# Side-chain replacements in a nanobody against 3-hydroxyacyl-CoA dehydrogenase

The target was 3-hydroxyacyl-CoA dehydrogenase from Betaproteobacteria.

Target sequence: MSNFIVRKVAVLGAGVMGAQIAAHCVNAKVPVVLFDLPAKEGPKNGIVLKAIEGLKKLSPAPLGNKDDAACIEVANYDDHLELLKGCDLIIEA

Starting nanobody, numbered sequentially along the chain: EVQLVESGGGVVQPGGSLRLSCAASGFLSNVLMSYWYRQAAGIERELIAAIFSSGSTAYVDSVKGRFTISRDNSENTMYLQMNSLRAEDTGLYYCATLERVSEGDFLLYWGQGTLVTVSS

This is the structural model for those sequences.
């Protein structure tokens, strides 16, 4: 398979690579949802939320506009698997 | 219609180097990102390196410091420089490119793969 249309992306794994992929999707106005495991303590999307906050510490900054961090949709594997139905491309990071 | 073709794979000893190329057969005008992934026999594909439209790069820990992804926009070619190769780097290496073709529409292209074998 050499090409297909992509309108929304899911990124599985909120490590440094996954978070950066999500940031660059937002820079290009690609709708994106970032997944990881539910956090054991605090907000269930806490792992993803911490990864997004970590993007602010990288140099050069992955987000072209730091306010666009809010455009990354946050999710976890326990609560949000339904969101994958709307995604044309799934990137396992 | 654009196709990606990987090349540069081969057999190399541990500690050796290879440079993989990913050439597009046509013009790609608005590339969001390009990336390499690899697949060893019996293992799921592993995303290993990405380069973004800004020129910034990201790597997984297992290749960071040893592999360098780069892009030559004048030749529509992406590269993966692989140094200090290890046996566990053996696998089929694929490139992929995500291109914006209109407002809200993107195309993902990927190639057929090039084989890298690291053996003593």
């Amino acid at each position: 398979m050499s090409n297909f249309i992509v309108r929304k992306v899911a990124v599985l794994g909120a490590g440094v690579m996954g978070a950066q992929i999500a940031a660059h999707c937002v820079n290009a106005k690609v709708p994106v949802v970032l997944f990881d495991l539910p956090a054991k303590e605090g907000p269930k999307n806490g792992i993803v939320l911490k990864a997004i906050e970590g993007l602010k510490k990288l140099s050069p900054a992955p987000l072209g506009n730091k306010d666009d961090a809010a455009c990354i949709e946050v999710a976890n594997y326990d609560d949000h698997l339904e969101l994958l139905k709307g995604c044309d491309l799934i990137i396992e990071a | 219609e654009v196709q990606l073709v990987e090349s540069g794979g081969g057999v190399v000893q541990p500690g050796g180097s290879l440079r993989l190329s990913c050439a597009a057969s046509g013009f790609l005008s608005n590339v969001l990102m390009s990336y390499w992934y690899r697949q060893a026999a019996g293992i799921e594909r592993e995303l290993i390196a990405a380069i973004f439209s800004s020129g910034s790069t990201a790597y997984v820990d297992s290749v960071k410091g040893r592999f360098t992804i780069s892009r030559d926009n004048s030749e529509n070619t992406m590269y993966l420089q692989m140094n200090s190769l290890r046996a566990e780097d053996t696998g089929l290496y694929y490139c992929a490119t995500l291109e914006r073709v209109s407002e809200g529409d993107f195309l993902l292209y990927w190639g057929q793969g090039t084989l890298v074998t690291v053996s003593s």

All structures and changes in binding described here were computed predictions, with nothing measured in the laboratory.

## 1. Leu32→Thr and Tyr59→Lys

Swapping in Leu32→Thr and Tyr59→Lys was predicted to weaken binding relative to the starting nanobody, which remained the template, or best design so far. Leu32 in CDR1 had rested against target Ala28, while Tyr59 in CDR2 had only grazed target Met17. The variant could not be placed reliably on the target, so a loss of nonpolar contact was only a possible cause.

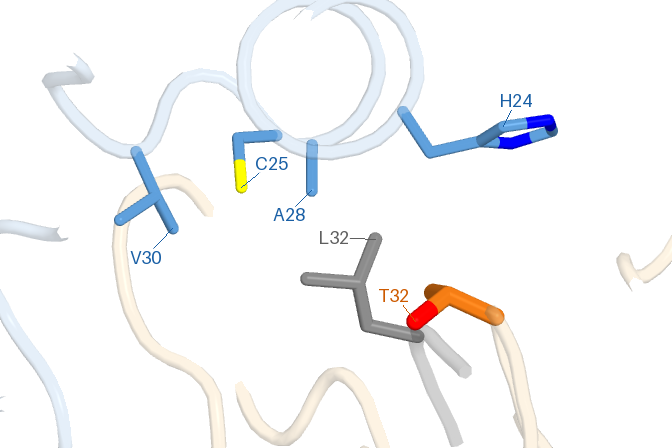
Leu32→Thr beside target His24, Cys25, Ala28 and Val30, with the old side chain in gray, the new one in orange and target residues in blue. Here and below, any dashes link polar atoms that lie close in one sampled model; some don't hold up in repeat predictions, and the text doesn't count them.

## 2. Phe52→Asn and Tyr109→Arg

The Phe52→Asn, Tyr109→Arg variant was expected to bind less avidly than the template. Phe52 in CDR2 had covered Gln20, Ile21 and His24 on a target helix, and Tyr109 in CDR3 had lain against target Asn3. No dependable binding geometry emerged, although a small, polar asparagine would plausibly cover that helix less well than an aromatic ring.

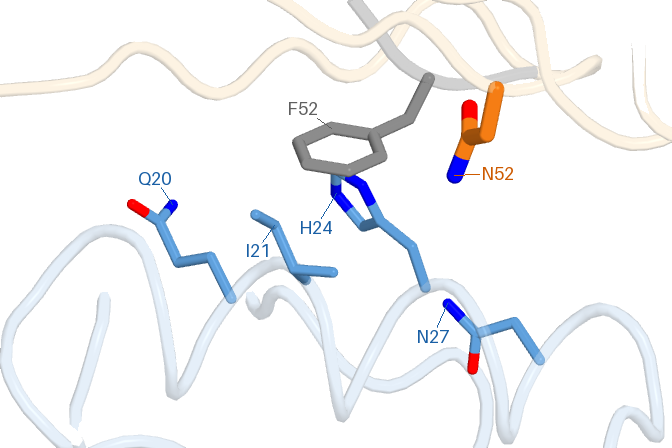
Phe52→Asn with target Gln20, Ile21, His24 and Asn27.

## 3. Phe52→Arg, Asp105→Trp, Leu107→Ile and Leu108→Ile

The predicted effect on affinity of Phe52→Arg, Asp105→Trp, Leu107→Ile and Leu108→Ile was detrimental. In the template's CDR3, Asp105 formed a salt bridge with target Arg7, and Leu107 lay against target Phe4 and Ile5. Leu108 touched target Phe4 and Leu89 and shared a backbone hydrogen bond with the former. Tryptophan could not supply the salt bridge, but with the ring at 52 also gone and the complex uncertain, no single cause could be assigned.

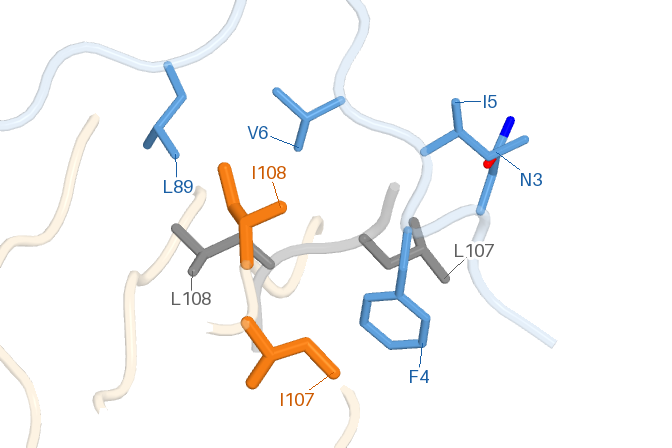
Leu108→Ile and Leu107→Ile with target Asn3, Phe4, Ile5, Val6 and Leu89.

## 4. Ala50→Met, Phe52→Lys, Leu107→Tyr and Leu108→Val

Introducing Ala50→Met, Phe52→Lys, Leu107→Tyr and Leu108→Val left the nanobody a weaker predicted binder. Ala50 in CDR2 had made only marginal contact with target Met17. Methionine there might have crowded the interface, and lysine at 52 would have brought charge toward nonpolar target Ile21. Neither idea could be checked, because the variant's position on the target was unresolved.

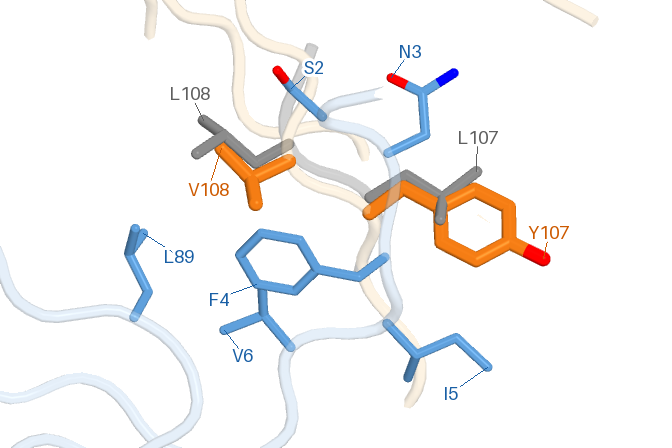
Leu108→Val and Leu107→Tyr with target Ser2 through Val6 and Leu89.

## 5. Ala58→Asp, Gly104→Arg, Asp105→Val and Leu107→Pro

The variant carrying Ala58→Asp, Gly104→Arg, Asp105→Val and Leu107→Pro was predicted to bind less avidly than the template. It yielded no trustworthy complex, but chemistry suggested several liabilities. Aspartate put a charge where Ala58 had met target Met17, and valine removed the partner of target Arg7. Arginine replaced a glycine that had skirted that same positive residue, while proline could have distorted the stretch of CDR3 paired with the target strand.

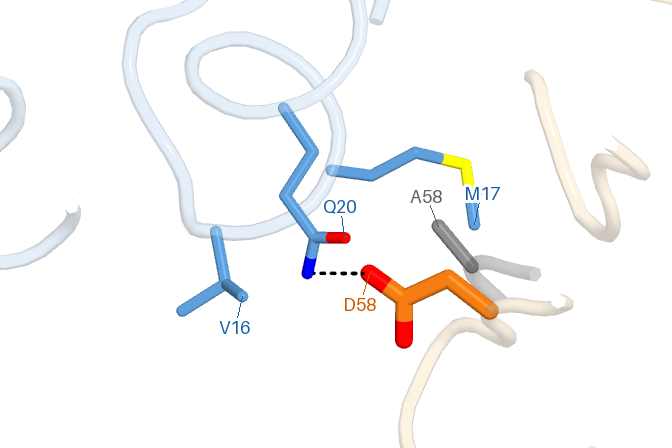
Ala58→Asp with target Val16, Met17 and Gln20.

## 6. Phe106→Trp

No effect on affinity was expected from Phe106→Trp, and the template was retained. The larger CDR3 ring kept its contacts with target Val6 and Val30 and reached Ala28, with the backbone hydrogen bond to Val6 intact. Binder Leu32 also met target His24, but hydrogen bonds from binder Ser56 to His24 and from binder Arg100 to the Ala28 backbone disappeared. Gains and losses may have cancelled.

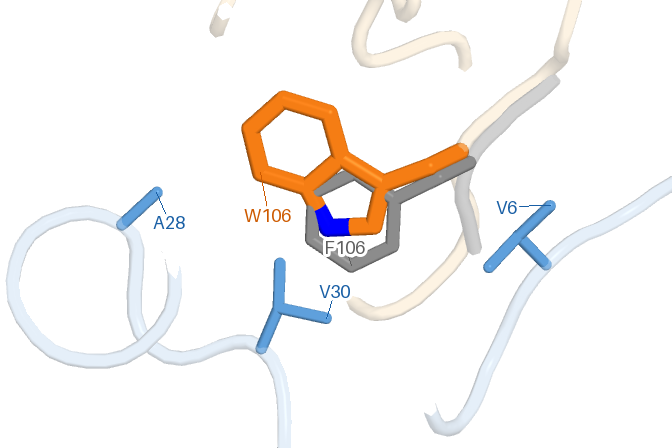
Phe106→Trp with target Val6, Ala28 and Val30.

## 7. Ser54→Asp and Leu108→Val

Swapping in Ser54→Asp and Leu108→Val gave a stronger predicted binder, which became the template. Val108 preserved the backbone hydrogen bond to target Phe4 and the packing against Phe4 and Leu89, and additionally reached target Val6. Its branched side chain, common in strands, may have suited this backbone pairing. Asp54 in CDR2, like the serine before it, only brushed target His24, but its contribution could not be separated from that of the valine.

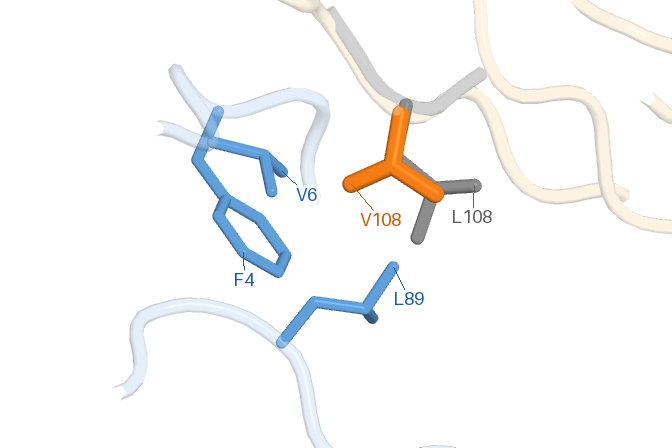
Leu108→Val with target Phe4, Val6 and Leu89.

## 8. Leu32→Lys, Phe52→Tyr, Asp54→Arg and Tyr59→His

The Leu32→Lys, Phe52→Tyr, Asp54→Arg and Tyr59→His variant was expected to bind far less avidly than the template. All these positions had faced the target's helical surface between Met17 and Ala28. Added positive charge, or a hydroxyl on the ring at 52, may have been poorly accommodated there, but no reliable arrangement was obtained to distinguish these possibilities.

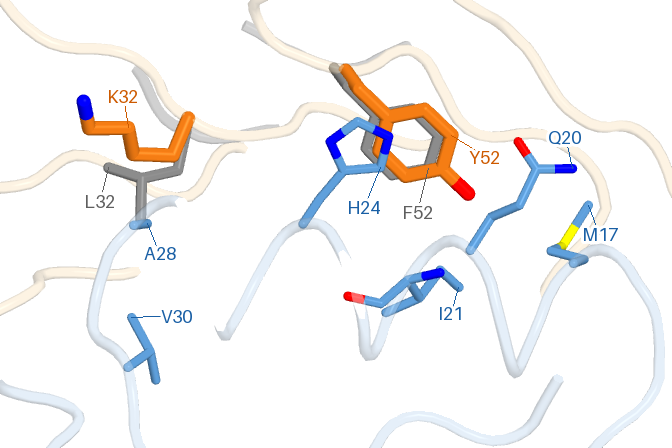
Phe52→Tyr and Leu32→Lys with target Met17, Gln20, Ile21, His24, Ala28 and Val30.

## 9. Phe106→Val

The computed effect on affinity of Phe106→Val was beneficial, and the replacement was carried forward. Valine retained the backbone hydrogen bond to target Val6 and the contact with Val30, although it no longer packed against Val6. Around it, binder Leu98 shifted from target Val6 to Leu89, binder Arg100 settled against target Ala28, and binder Glu103 met target Lys29. Binder Ser56 lost its hydrogen bond to target His24. The benefit may have come from valine's strand preference or from this resettling of CDR3.

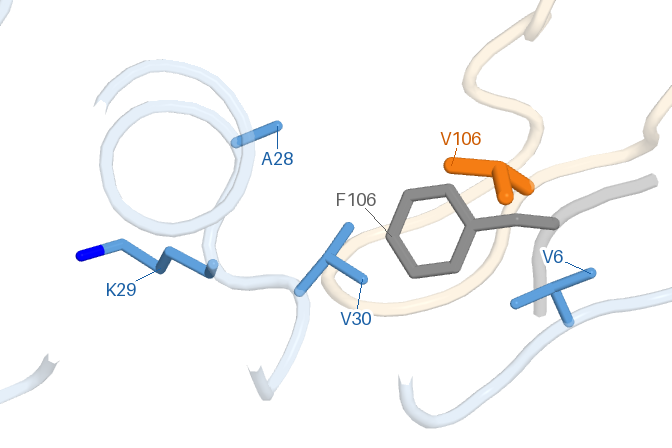
Phe106→Val with target Val6, Ala28, Lys29 and Val30.

## 10. Ser56→Gln, Arg100→Leu, Glu103→Phe and Val106→Trp

Introducing Ser56→Gln, Arg100→Leu, Glu103→Phe and Val106→Trp was predicted to leave an about equally good binder, so the template stood. Gln56 touched target Pro60 and hydrogen-bonded to the backbone of Ala61, while Trp106 spread over target Val6, Ala28 and Val30. However, Leu100 and Phe103 made no lasting contact where their predecessors had met target Ala28 and Lys29, which possibly offset the gains.

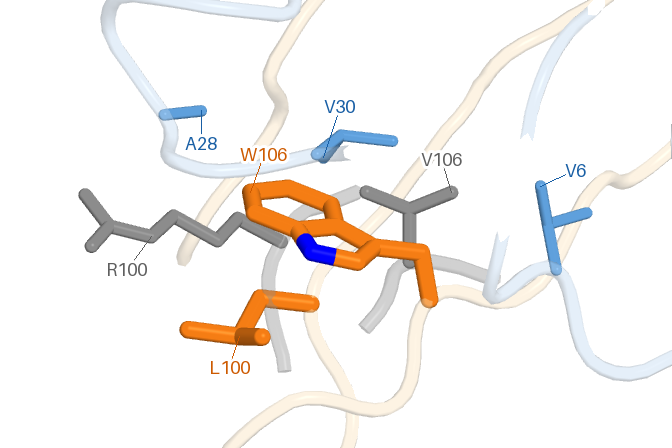
Val106→Trp and Arg100→Leu with target Val6, Ala28 and Val30.

## 11. Leu107→Ser and Val108→Leu

The Leu107→Ser, Val108→Leu variant was predicted to bind less avidly than the template. Serine scarcely reached target Phe4 and Ile5, the hydrophobic strand residues that Leu107 had covered. Leu108 kept its backbone hydrogen bond but exchanged packing against target Val6 for Phe4 and Leu89. A new salt bridge between binder Glu103 and target Lys29 did not compensate. Uncovering the strand was a plausible cause, although the reversion at 108 could also have contributed.

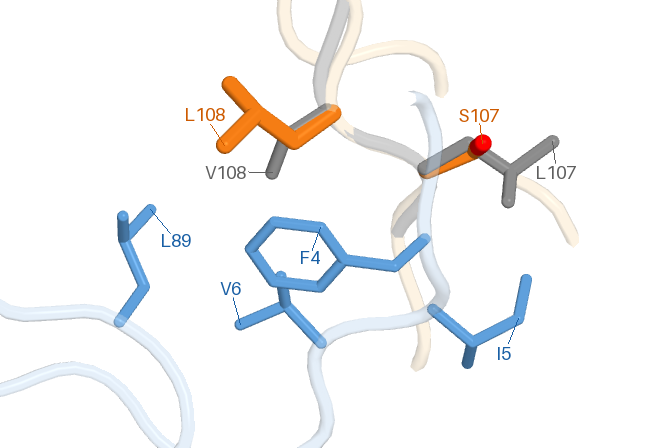
Val108→Leu and Leu107→Ser with target Phe4, Ile5, Val6 and Leu89.

## 12. Phe52→Ile and Tyr59→Asn

The modelled effect on affinity of Phe52→Ile with Tyr59→Asn was strongly detrimental. No convincing complex was found. Isoleucine remained hydrophobic but lacked the flat face that Phe52 had presented to target Gln20, Ile21 and His24, suggesting that shape mattered. Alternatively, binder Tyr59 may have been more important than its slight contact with target Met17 implied.

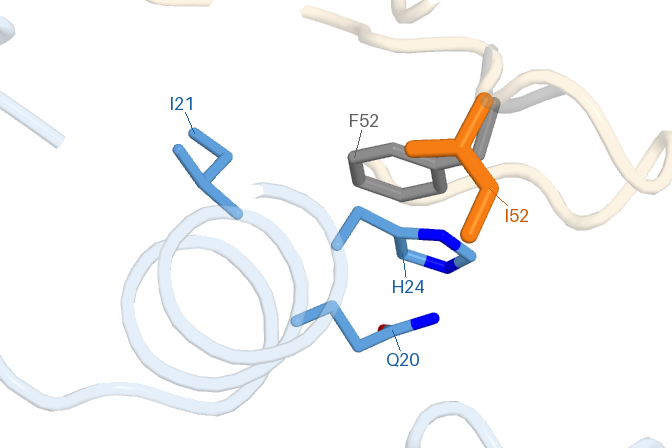
Phe52→Ile, with the variant superimposed on the template's pose, beside target Gln20, Ile21 and His24.

## 13. Val106→His

Swapping in Val106→His left a weaker predicted binder. Histidine kept the backbone pairing with target Val6, formed a further hydrogen bond to that backbone, and touched Val6 and Val30. Yet the neighbouring contacts gained in step 9 were undone: binder Leu98 returned from target Leu89 to Val6, and binder Arg100 and Glu103 lost their packing against target Ala28 and Lys29. Those losses, or the cost of partly burying a polar ring, may have outweighed the added bond.

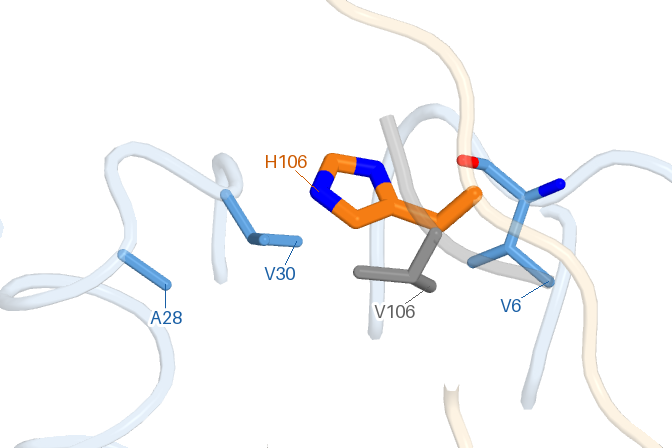
Val106→His with target Val6, Ala28 and Val30.

## 14. Phe52→Gln and Tyr109→Leu

The Phe52→Gln, Tyr109→Leu variant was expected to bind less avidly than the template. Gln52 stayed against target His24 and hydrogen-bonded to Asn27, but gave up Gln20 and Ile21. Leu109 touched target Asn3 as tyrosine had. Reduced coverage of the helix by residue 52 was a reasonable explanation, although contacts also shifted elsewhere, including loss of the CDR3 packing gained in step 9.

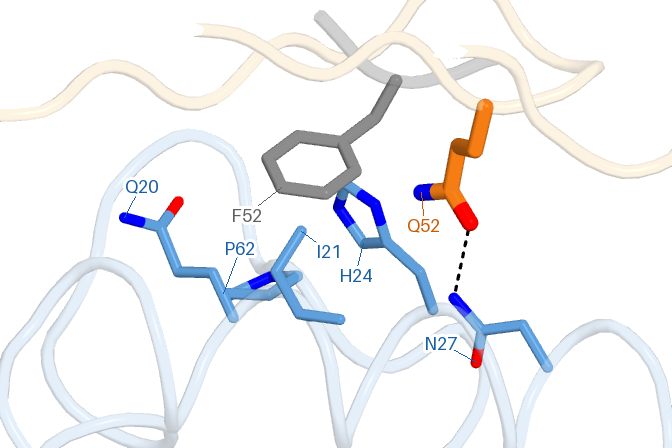
Phe52→Gln with target Gln20, Ile21, His24, Asn27 and Pro62.

## 15. Leu32→Ile, Val106→Trp, Val108→Gln and Tyr109→Lys

The predicted effect on affinity of Leu32→Ile, Val106→Trp, Val108→Gln and Tyr109→Lys was strongly beneficial, and all four entered the template. Trp106 now spanned target Val6, Arg7, Lys29, Val30 and Pro31, and Gln108 lay against target Phe4 and Leu89. Both retained their backbone hydrogen bonds to the strand. Ile32 and Lys109 kept the existing contacts with target Ala28 and Asn3.

Elsewhere, binder Thr57 gained a backbone hydrogen bond to target Gln20 and framework Arg45 reached target Met1, while binder Arg100 and Glu103 lost their packing. The broad reach of the tryptophan offered an attractive explanation, but the same residue had brought no net gain in steps 6 and 10. Any benefit from it therefore probably depended on the accompanying replacements.

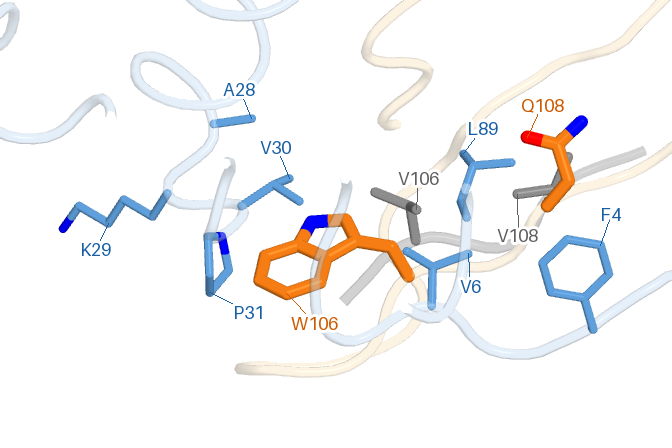
Val106→Trp and Val108→Gln with target Phe4, Val6, Ala28 through Pro31 and Leu89.

## 16. Asp54→Leu, Ala58→Ile, Gln108→Leu and Lys109→Thr

Introducing Asp54→Leu, Ala58→Ile, Gln108→Leu and Lys109→Thr left a much weaker predicted binder. Leu108 and Thr109 reproduced their predecessors' contacts, and Leu54 found no stable partner. Ile58 extended beyond target Met17 to Gln20 and Ile21, while binder Phe52 and Thr57 lost their hold on Gln20 and binder Trp106 lost target Arg7. The bulkier residue at 58 may have displaced its neighbours from the helix, although it was not tested alone.

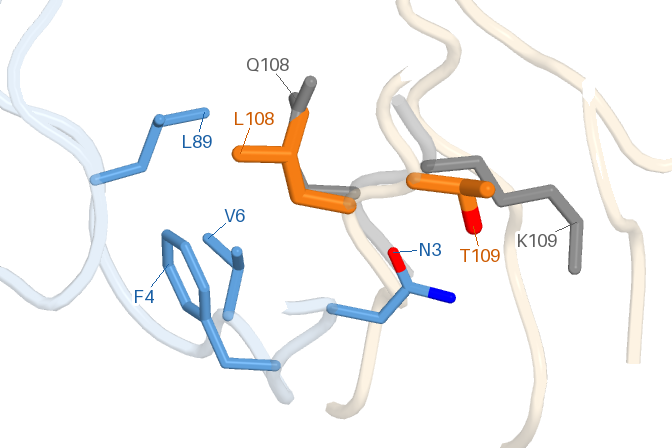
Gln108→Leu and Lys109→Thr with target Asn3, Phe4, Val6 and Leu89.

## 17. Ile32→Val

The Ile32→Val variant was expected to bind about as well as the template and was not adopted. Valine still reached target Ala28, suggesting that a shorter aliphatic side chain sufficed. The hydrogen bond from binder Thr57 to target Gln20 and the contact of binder Trp106 with target Arg7 both disappeared, so those losses alone were unlikely to explain the large decline in step 16.

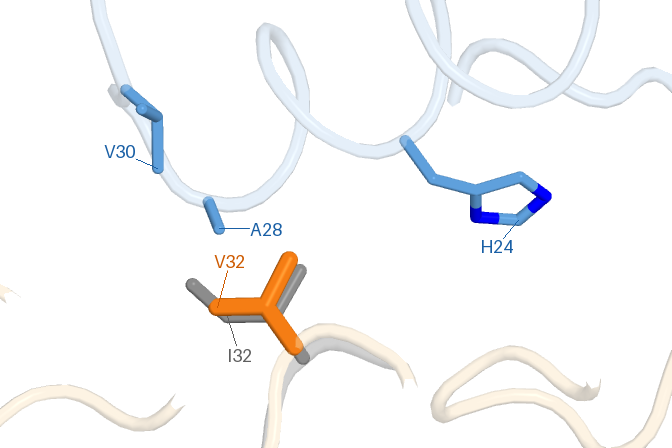
Ile32→Val with target His24, Ala28 and Val30.

## 18. Phe52→Lys and Tyr59→Val

The computed effect on affinity of Phe52→Lys with Tyr59→Val was strongly detrimental. Lysine offered a flexible, charged chain where a rigid ring had covered the target helix, and valine removed the aromatic group near target Met17. The variant could not be positioned with any certainty, leaving the share of each replacement unknown.

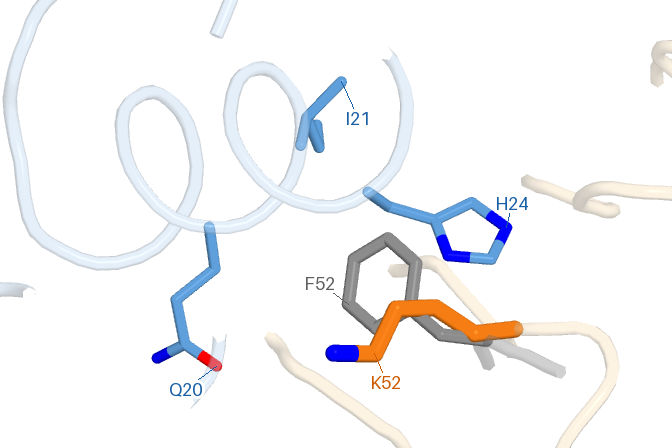
Phe52→Lys with target Gln20, Ile21 and His24.

## 19. Phe52→Thr and Asp54→Leu

Swapping in Phe52→Thr and Asp54→Leu was predicted to leave a far weaker binder. Thr52 reached target His24 but not Gln20 or Ile21, and binder Thr57 lost its backbone hydrogen bond to Gln20. Leu54 made no persistent contact where aspartate had skimmed target His24 and Ala61. Threonine was probably too small to stand in for the ring, although removing the aspartate may also have mattered.

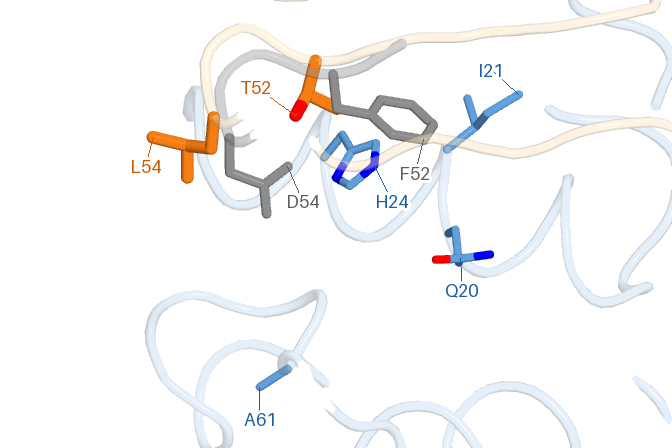
Phe52→Thr and Asp54→Leu with target Gln20, Ile21, His24 and Ala61.

## The resulting design and the target's preferences

The best design was that of step 15, which was predicted to bind far better than the starting nanobody and had a confidently modelled interface. Its net replacements were Leu32→Ile, Ser54→Asp, Phe106→Trp, Leu108→Gln and Tyr109→Lys.

Final sequence: EVQLVESGGGVVQPGGSLRLSCAASGFLSNVIMSYWYRQAAGIERELIAAIFSDGSTAYVDSVKGRFTISRDNSENTMYLQMNSLRAEDTGLYYCATLERVSEGDWLQKWGQGTLVTVSS

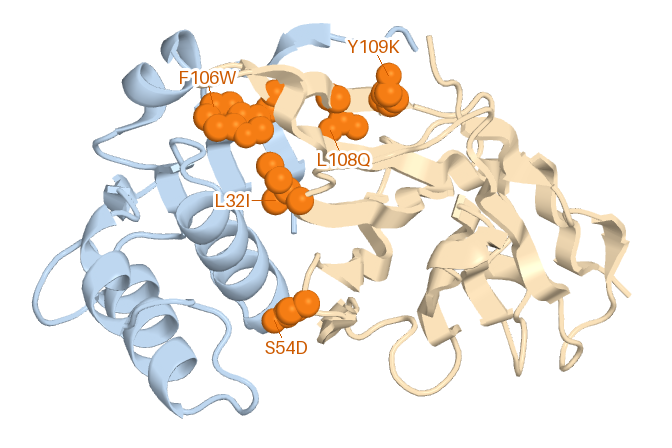
The whole final complex, with the target in pale blue, the binder in pale orange and side chains that differ from the start as orange spheres.

The predictions favored a binder that engaged both a strand and a helix of the target. Along the strand, CDR3 positions 106 and 108 paired through their backbones with target Val6 and Phe4. At 106, valine outperformed phenylalanine and histidine in single replacements, whereas tryptophan was part of a gain only alongside Ile32, Gln108 and Lys109. At 108, valine and glutamine each featured in an improvement, and both returns to leucine accompanied declines. The favored designs also kept hydrophobic Leu107 over the strand and acidic Asp105 opposite target Arg7.

On the helix, the predictions favored binder Phe52 across target Gln20, Ile21 and His24, a small Ala58 against target Met17, and an aliphatic residue at 32, with isoleucine and valine about equal, against target Ala28. Binder Met33 and Leu47 added nonpolar packing but were never varied. Every variant lacking Phe52 fared worse, as did every variant that gave up Tyr59 or Asp54, although none of these replacements was made alone. With that reservation, the predictions argued against replacing Phe52, adding bulk or charge at binder position 58, and putting serine or proline at binder position 107.